The binder covered a surface of S-adenosylmethionine decarboxylase proenzyme, from Pseudomonadota, made up of an exposed β-strand, a neighboring helix and a short hairpin.

Target sequence: MDALVSPLGMVSDNSPSEAQSVDTHGEAKDYFVERDGVRFAGTHLIVDLWGATNLDDPAHIDSVLREAAIETGATILHGHFHHFSPNGGVSGVLVLAESHVSIHTWPERSYAALDIFVCGICNPYLAVPVLKKGFQPERVQLAEHKRGLIG

Starting minibinder, 87 residues: GKRVIITPALRLPEVDKDEFDEEATAAYMDKIYGLMIKTARKAKREVSGGEAIIARAREILLEEYGGELKPNLEVLFSYEVEEVEEQ

This is the structural model for those sequences.
Amino acid sequence: MDALVSPLGMVSDNSPSEAQSVDTHGEAKDYFVERDGVRFAGTHLIVDLWGATNLDDPAHIDSVLREAAIETGATILHGHFHHFSPNGGVSGVLVLAESHVSIHTWPERSYAALDIFVCGICNPYLAVPVLKKGFQPERVQLAEHKRGLIG
Amino acid sequence: GKRVIITPALRLPEVDKDEFDEEATAAYMDKIYGLMIKTARKAKREVSGGEAIIARAREILLEEYGGELKPNLEVLFSYEVEEVEEQ
Repeated sequence: MDALVSPLGMVSDNSPSEAQSVDTHGEAKDYFVERDGVRFAGTHLIVDLWGATNLDDPAHIDSVLREAAIETGATILHGHFHHFSPNGGVSGVLVLAESHVSIHTWPERSYAALDIFVCGICNPYLAVPVLKKGFQPERVQLAEHKRGLIG
Repeated sequence: GKRVIITPALRLPEVDKDEFDEEATAAYMDKIYGLMIKTARKAKREVSGGEAIIARAREILLEEYGGELKPNLEVLFSYEVEEVEEQ
């Protein structure tokens, strides 16, 4: 279900009526959040999956990433998944209303590199269980960046 | 003029998938990220220049909050210089 709204006078999408934005006086349209006195646009996770499987099937990867993105609360706009060869890796991206999810796989190394960027009150950590189920990694490594830091 | 912007990042060590607790990890990362921002602000008040600021921020983090850091947590302070239009 997607609920994109036209600009003029239309209701917005993500519907969290209690967004964590700092503006409570009619100007809370940019979806920046504030935590510990820092404003930022969103949370960007860099996820490495080692010992992973199902890394050479673009349809499977597409399906897993779509489920992962939905679990974060994001709205999917478009996606594209390129398969370099029948036994090669996949490079893919989902364009979200809030940002993106991307993946690049090395089936020959059982390795997948992902980045998950969401904004507003979406929670990128909720993508991780979906990725674990879909790719069955042996080990997970995660890094986090706050993006769009303001002063 | 020029402004130094500190961009902290955190990386946890690799763990078995069954040991990765998403909710606990999110809470921990938020806590440490906040401490990194706090220490970077302290460092910016004490020294100038991006290299000196990140070196000082790491010192403060370890001295004041070292006990909060899990073993093998990688803490990265990076900086960028931004041109600010003043005048």

All structures and binding effects described here were predicted by computation, and none was measured. At the outset, the binder's first strand paired with the target strand R139 to K146. A loop then led into its first helix, which crossed the target helix at Y125 to K132 and reached the hairpin at R35 to V38. Each mutant was built on, and compared with, the best design so far, called the template.

The first mutant, R41->K, altered a helix arginine that hydrogen-bonded to the backbone of target G37. Once the replacement was made, the binder was predicted to grip about as tightly as the template, which was retained. Lysine found no lasting partner, suggesting that the hydrogen bond was worth little.

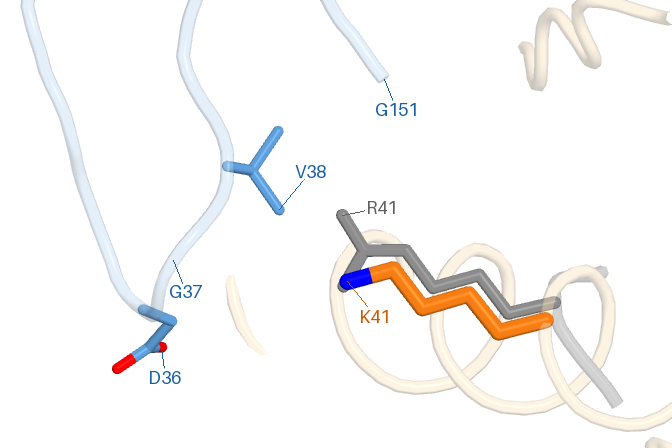
R41->K near target D36, G37, V38 and G151, with the old side chain gray, the new one orange and target residues blue. Only one of the repeated predictions is pictured each time, with dashes for its possible hydrogen bonds; a bond that most other predictions lack is treated as absent in the text.

D30->P replaced a helix aspartate that formed a salt bridge with target R35 but lay near the like charge of target E144. The predicted outcome, relative to the template, was a wash. Proline only grazed target D36. Relief of repulsion may have offset the lost bridge, and aspartate stayed.

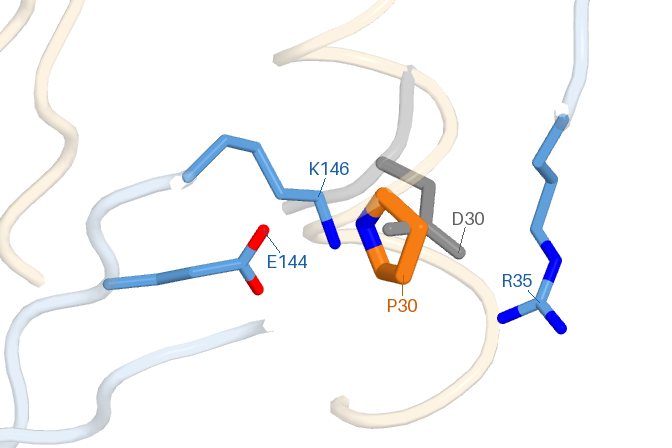
D30->P beside target R35, E144 and K146.

D16->Y and F20->Q changed the loop, where D16 paired with target R139, while F20 lay against target V128, V140 and L142 and bonded through its backbone to K132. The pair was judged a loss for predicted binding and set aside. The mutant could not be placed reliably on the target, so no contacts explained the result or singled out either replacement.

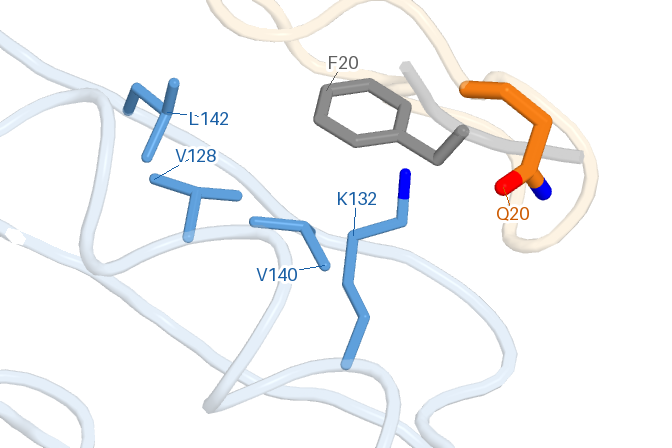
F20->Q with target V128, K132, V140 and L142.

Y33->F and I37->M altered helix residues resting on target K146 and V38, respectively. Against the template, this mutant won on predicted affinity, and both replacements were carried forward. F33 touched target E144 as well as K146, while M37 kept the V38 contact. Flexible, unbranched methionine may have fitted the hairpin better, although this mutant alone could not divide the credit.

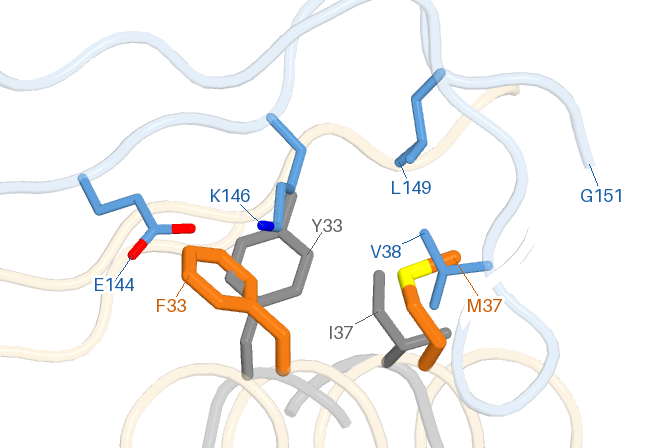
Y33->F and I37->M among target V38, E144, K146, L149 and G151.

The next mutant combined D16->Y with M37->V. In the new template, D16 only brushed target E138 and R139, and M37 lay on target V38. Modelled binding deteriorated, and neither replacement was kept. The binder shifted, with Y16 skimming target K132 and V37 still touching V38, and its loop lost hydrogen bonds to target E138 and K132. Either a bulky loop residue or a short, branched helix residue could have been responsible.

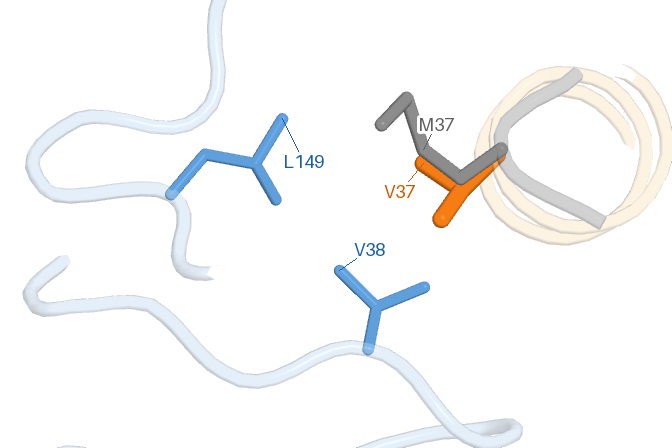
M37->V near target V38 and L149, with the old binder laid onto the new pose.

F33->R put a charge in place of the ring lying across target E144 and K146. Engineered into the template, it loosened predicted binding and was dropped. Arginine formed a salt bridge with E144 but approached the positive K146, and binder M37 lost contact with target V38. This mixed-charge patch probably suited a neutral ring, which can rest on the hydrocarbon parts of both side chains.

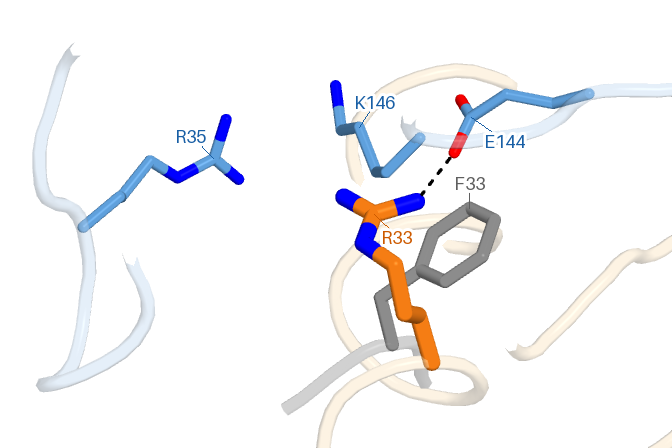
F33->R beside target R35, E144 and K146.

L12->F enlarged a strand residue whose backbone bonded to target Q141 and L142. With this replacement made, the binder was expected to hold about as tightly as the template, so leucine remained. The L142 bond survived a shift in pose, and binder P13 took over the bond to Q141. New packing by binder V15 may have balanced contacts lost by R11 and E14.

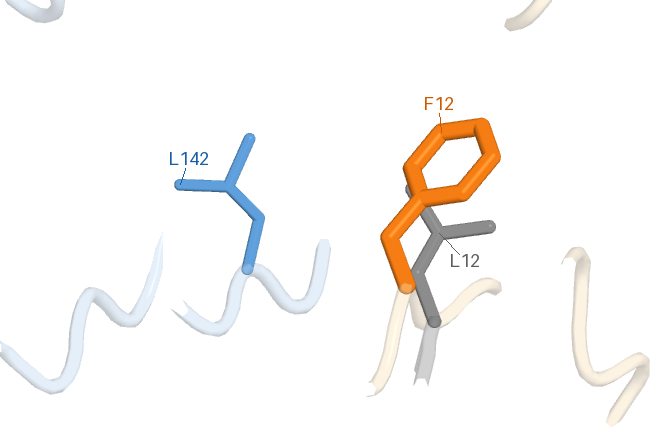
L12->F next to target L142.

I5->H and L10->Y both lay in the first strand, where I5 scarcely reached target L149 and L10 paired backbone to backbone with target E144. The computed outcome, with the template as the point of comparison, was a large loss, and both were discarded. No dependable pose emerged. Disturbance of the strand or its packing within the binder was plausible, but unproven.

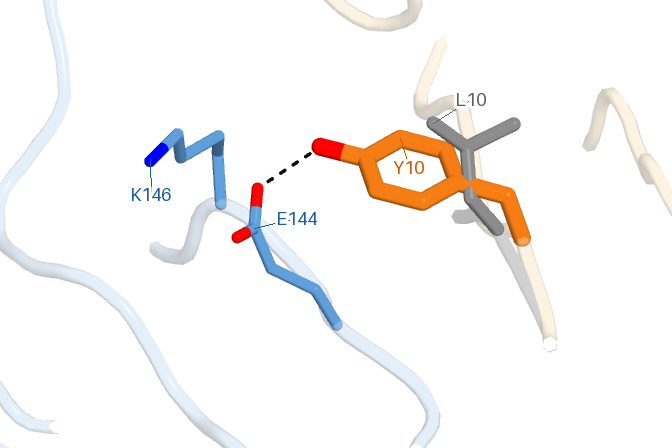
L10->Y with target E144 and K146.

A9->I added bulk to a strand residue lying against target H145. This amounted to a loss for predicted binding, and alanine was kept. Isoleucine still touched H145, now joined by binder T7, but binder F33 lost contact with target E144. The larger side chain may have kept neighboring parts of the interface from settling closely.

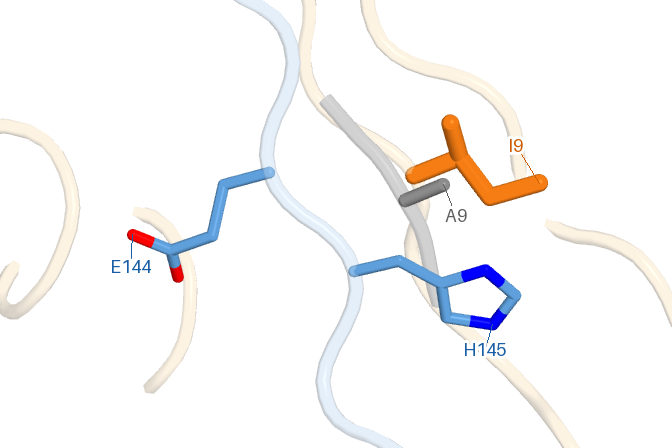
A9->I beside target E144 and H145.

F20->L and E22->R flanked the junction of loop and helix. F20 contacted target V128, L142 and K132, while E22 lay on target V128 and P129 and formed a salt bridge with K132. Against the template, the mutant tied on predicted affinity and was not adopted. In a shifted pose, L20 made no stable contact, whereas R22 paired with target E71 and touched L126 and P129. Gains and losses apparently cancelled.

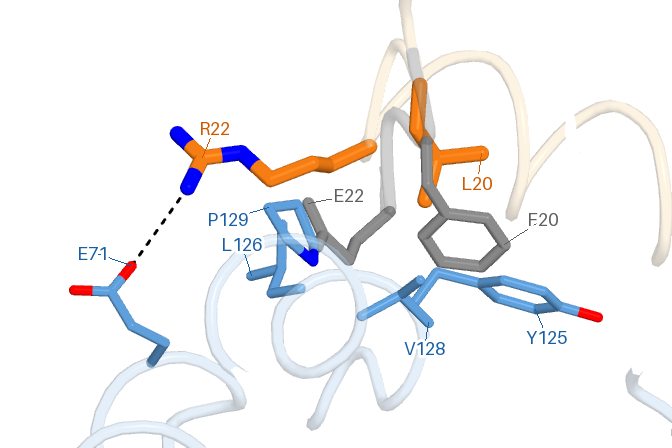
E22->R and F20->L near target E71, Y125, L126, V128 and P129, with the old binder laid onto the new pose.

E22->P and T25->K changed the start of the helix, where E22 met target V128, P129 and K132, and T25 rested on target Y125. Relative to the template, predicted binding improved greatly, and this mutant became the template. P22 lay against target Y125, L126 and P129, with a backbone hydrogen bond to N123, while K25 stayed on Y125. The pose shifted, seating binder L12 on target L142 and binder V15 on target V140. Proline is well suited to a helix's first turn, and its nonpolar ring probably matched this hydrophobic patch, though the pair did not isolate its effect.

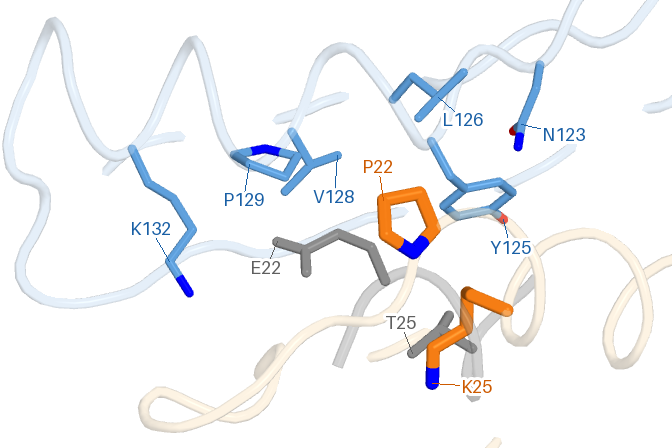
E22->P and T25->K with target N123, Y125, L126, V128, P129 and K132.

V15->A and F33->N shrank two hydrophobic residues. In the loop, V15 bonded to the backbone of target V140 and nestled against V140 and L142, while F33 covered target E144 and K146. Introduced into the template, the pair loosened modelled binding and was rejected. A15 hardly reached V140, and N33 hydrogen-bonded to E144 while still touching K146. The new bond seemingly failed to repay the nonpolar contact lost at one or both sites.

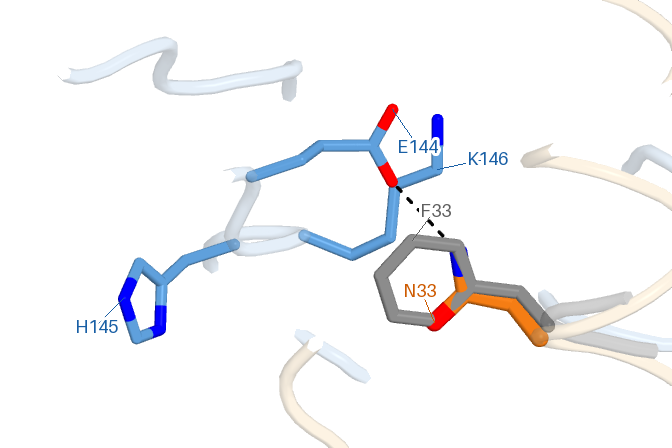
F33->N beside target E144, H145 and K146.

P13->Y replaced the loop proline whose backbone bonded to target Q141. Once this was done, the binder was predicted to grip more loosely than the template, so proline stayed. Tyrosine leaned on Q141 without the hydrogen bond, and binder P8 left target L149. Proline's rigidity may have held the backbone in a shape suited to pairing.

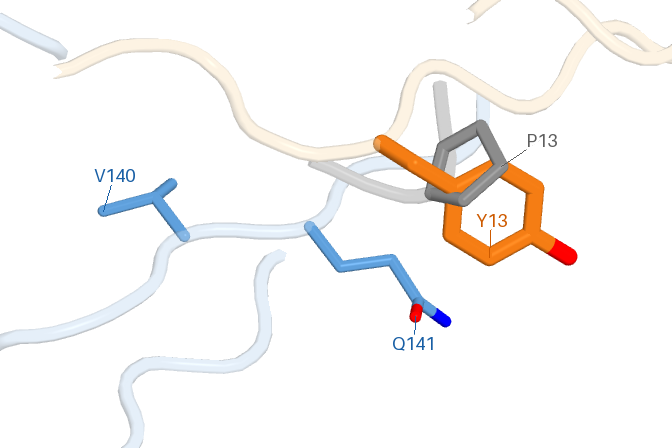
P13->Y near target V140 and Q141.

F33->Y restored the original hydroxyl to the ring over target E144 and K146. The predicted binding outcome was a wash, and the template kept phenylalanine. Tyrosine contacted target V38 and K146, so either aromatic ring appeared to serve. This hinted that M37 had supplied the earlier gain, although the surrounding design had since changed.

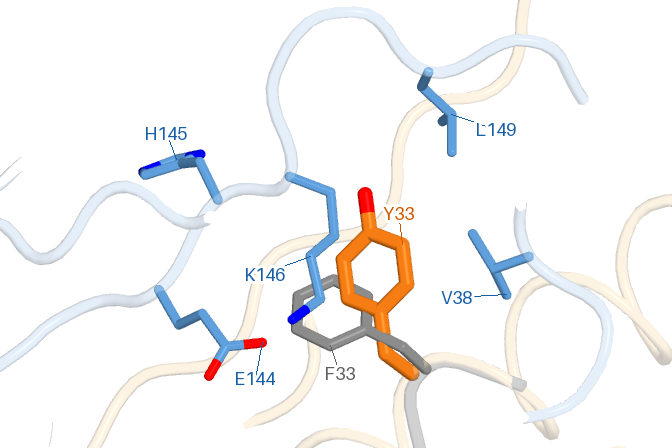
F33->Y among target V38, E144, H145, K146 and L149.

K25->T, at the helix position touching target Y125, was then combined with F33->Y over target E144 and K146. The pair proved a non-event for computed binding, and the template stood. T25 still met Y125, and Y33 again lay on target V38 and K146. Since lysine seemed dispensable, P22 was the likely source of the large gain they had made together.

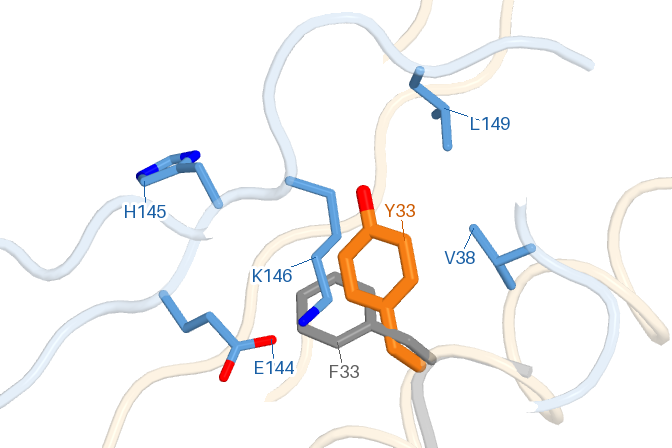
F33->Y in the double mutant, with target V38, E144, H145, K146 and L149.

D16->S removed the charge from a loop residue whose backbone now bonded to target K132. Against the template, the mutant tied on modelled affinity and was not carried forward. Serine made only glancing contact with K132, implying that aspartate contributed little in this pose.

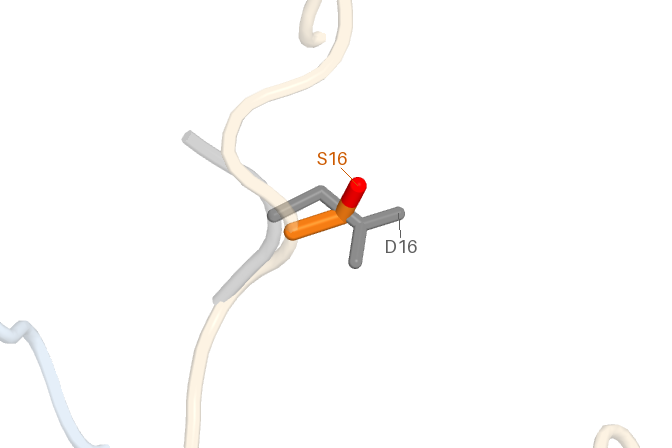
D16->S, with no target residue near enough to be drawn.

L10->N and D16->Q changed residues whose backbones bonded to target E144 and K132, respectively. Relative to the template, predicted binding deteriorated sharply, and both were abandoned. N10 kept its strand bond, Q16 brushed K132, and binder P13 lost its bond to target Q141. These modest changes hardly explained so large an effect. Because position 16 had tolerated serine, suspicion fell on the loss of leucine, which may have supported the strand from within the binder.

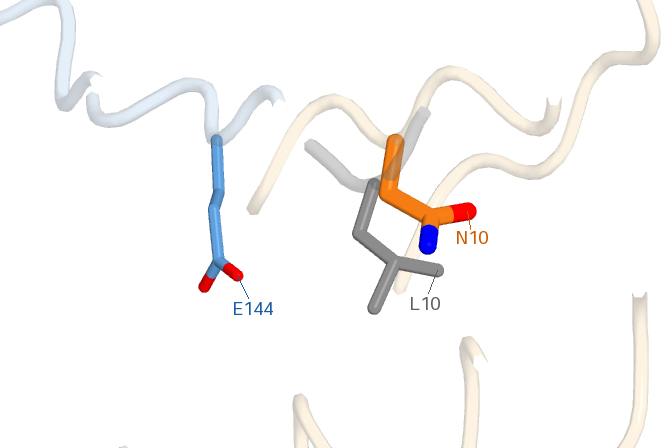
L10->N next to target E144.

A9->P and M37->L altered the strand residue on target H145 and the helix residue on target V38 and L149. Engineered into the template, they greatly loosened predicted binding and were not retained. Both new residues kept those partners, so the contacts offered no clear cause. Proline lacks an amide hydrogen and fits poorly within strands, making it the likelier culprit, but leucine was not tested separately.

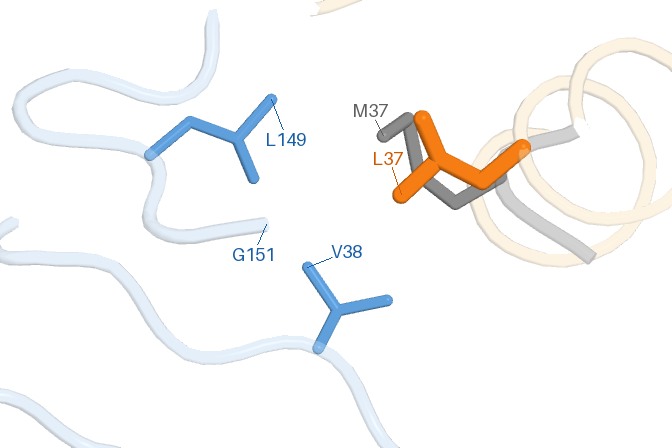
M37->L near target V38, L149 and G151.

K17->L replaced a loop lysine that only skimmed target K132 and E138. Once it was made, the binder was predicted to grip more tightly than the template, and the replacement was kept. L17 settled against target K132 and V140 and bonded through its backbone to K132, while binder D30 gained a salt bridge with target R35. Leucine probably extended the nonpolar contact while removing a positive charge near K132.

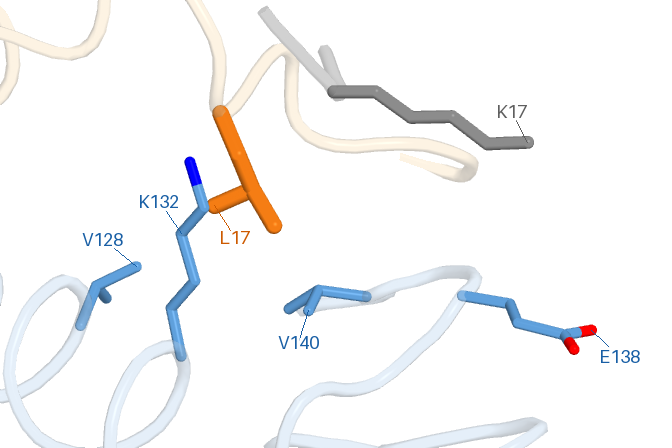
K17->L with target V128, K132, E138 and V140.

This last mutant was the best design overall, with predicted binding far better than at the start. It carried K17->L, E22->P, T25->K, Y33->F and I37->M.

Final sequence: GKRVIITPALRLPEVDLDEFDPEAKAAYMDKIFGLMMKTARKAKREVSGGEAIIARAREILLEEYGGELKPNLEVLFSYEVEEVEEQ

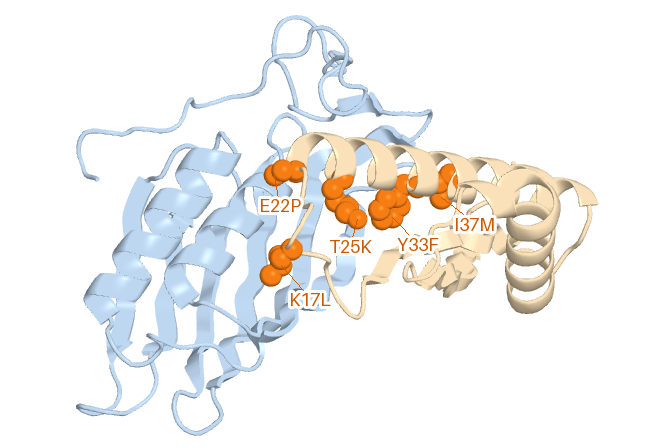
The final complex, with the target pale blue, the binder pale orange and side chains that differ from the start as orange spheres.

Taken together, the predictions favored a binder that paired its backbone with target V140 to E144 through positions 10, 12, 13 and 15, and surrounded that pairing with nonpolar contacts. They preferred a small alanine at 9 against target H145, proline at 13, and leucine at 17 against target K132 and V140. Evidence from double mutants also supported leucine at 10, valine at 15, methionine at 37 on target V38 and L149, and especially proline at 22 on target Y125, L126 and P129. Position 33 did best with a neutral aromatic ring over target K146, whereas positions 12, 16, 25, 30 and 41 each tolerated at least one alternative.

The predictions argued against bulk at 9, tyrosine at 13 and arginine at 33, and less directly against proline at 9, asparagine at 10 or 33, and tyrosine at 10 or 16. New salt bridges did not reliably help, and the favored designs combined an undisturbed strand pairing with well-fitted hydrophobic side chains.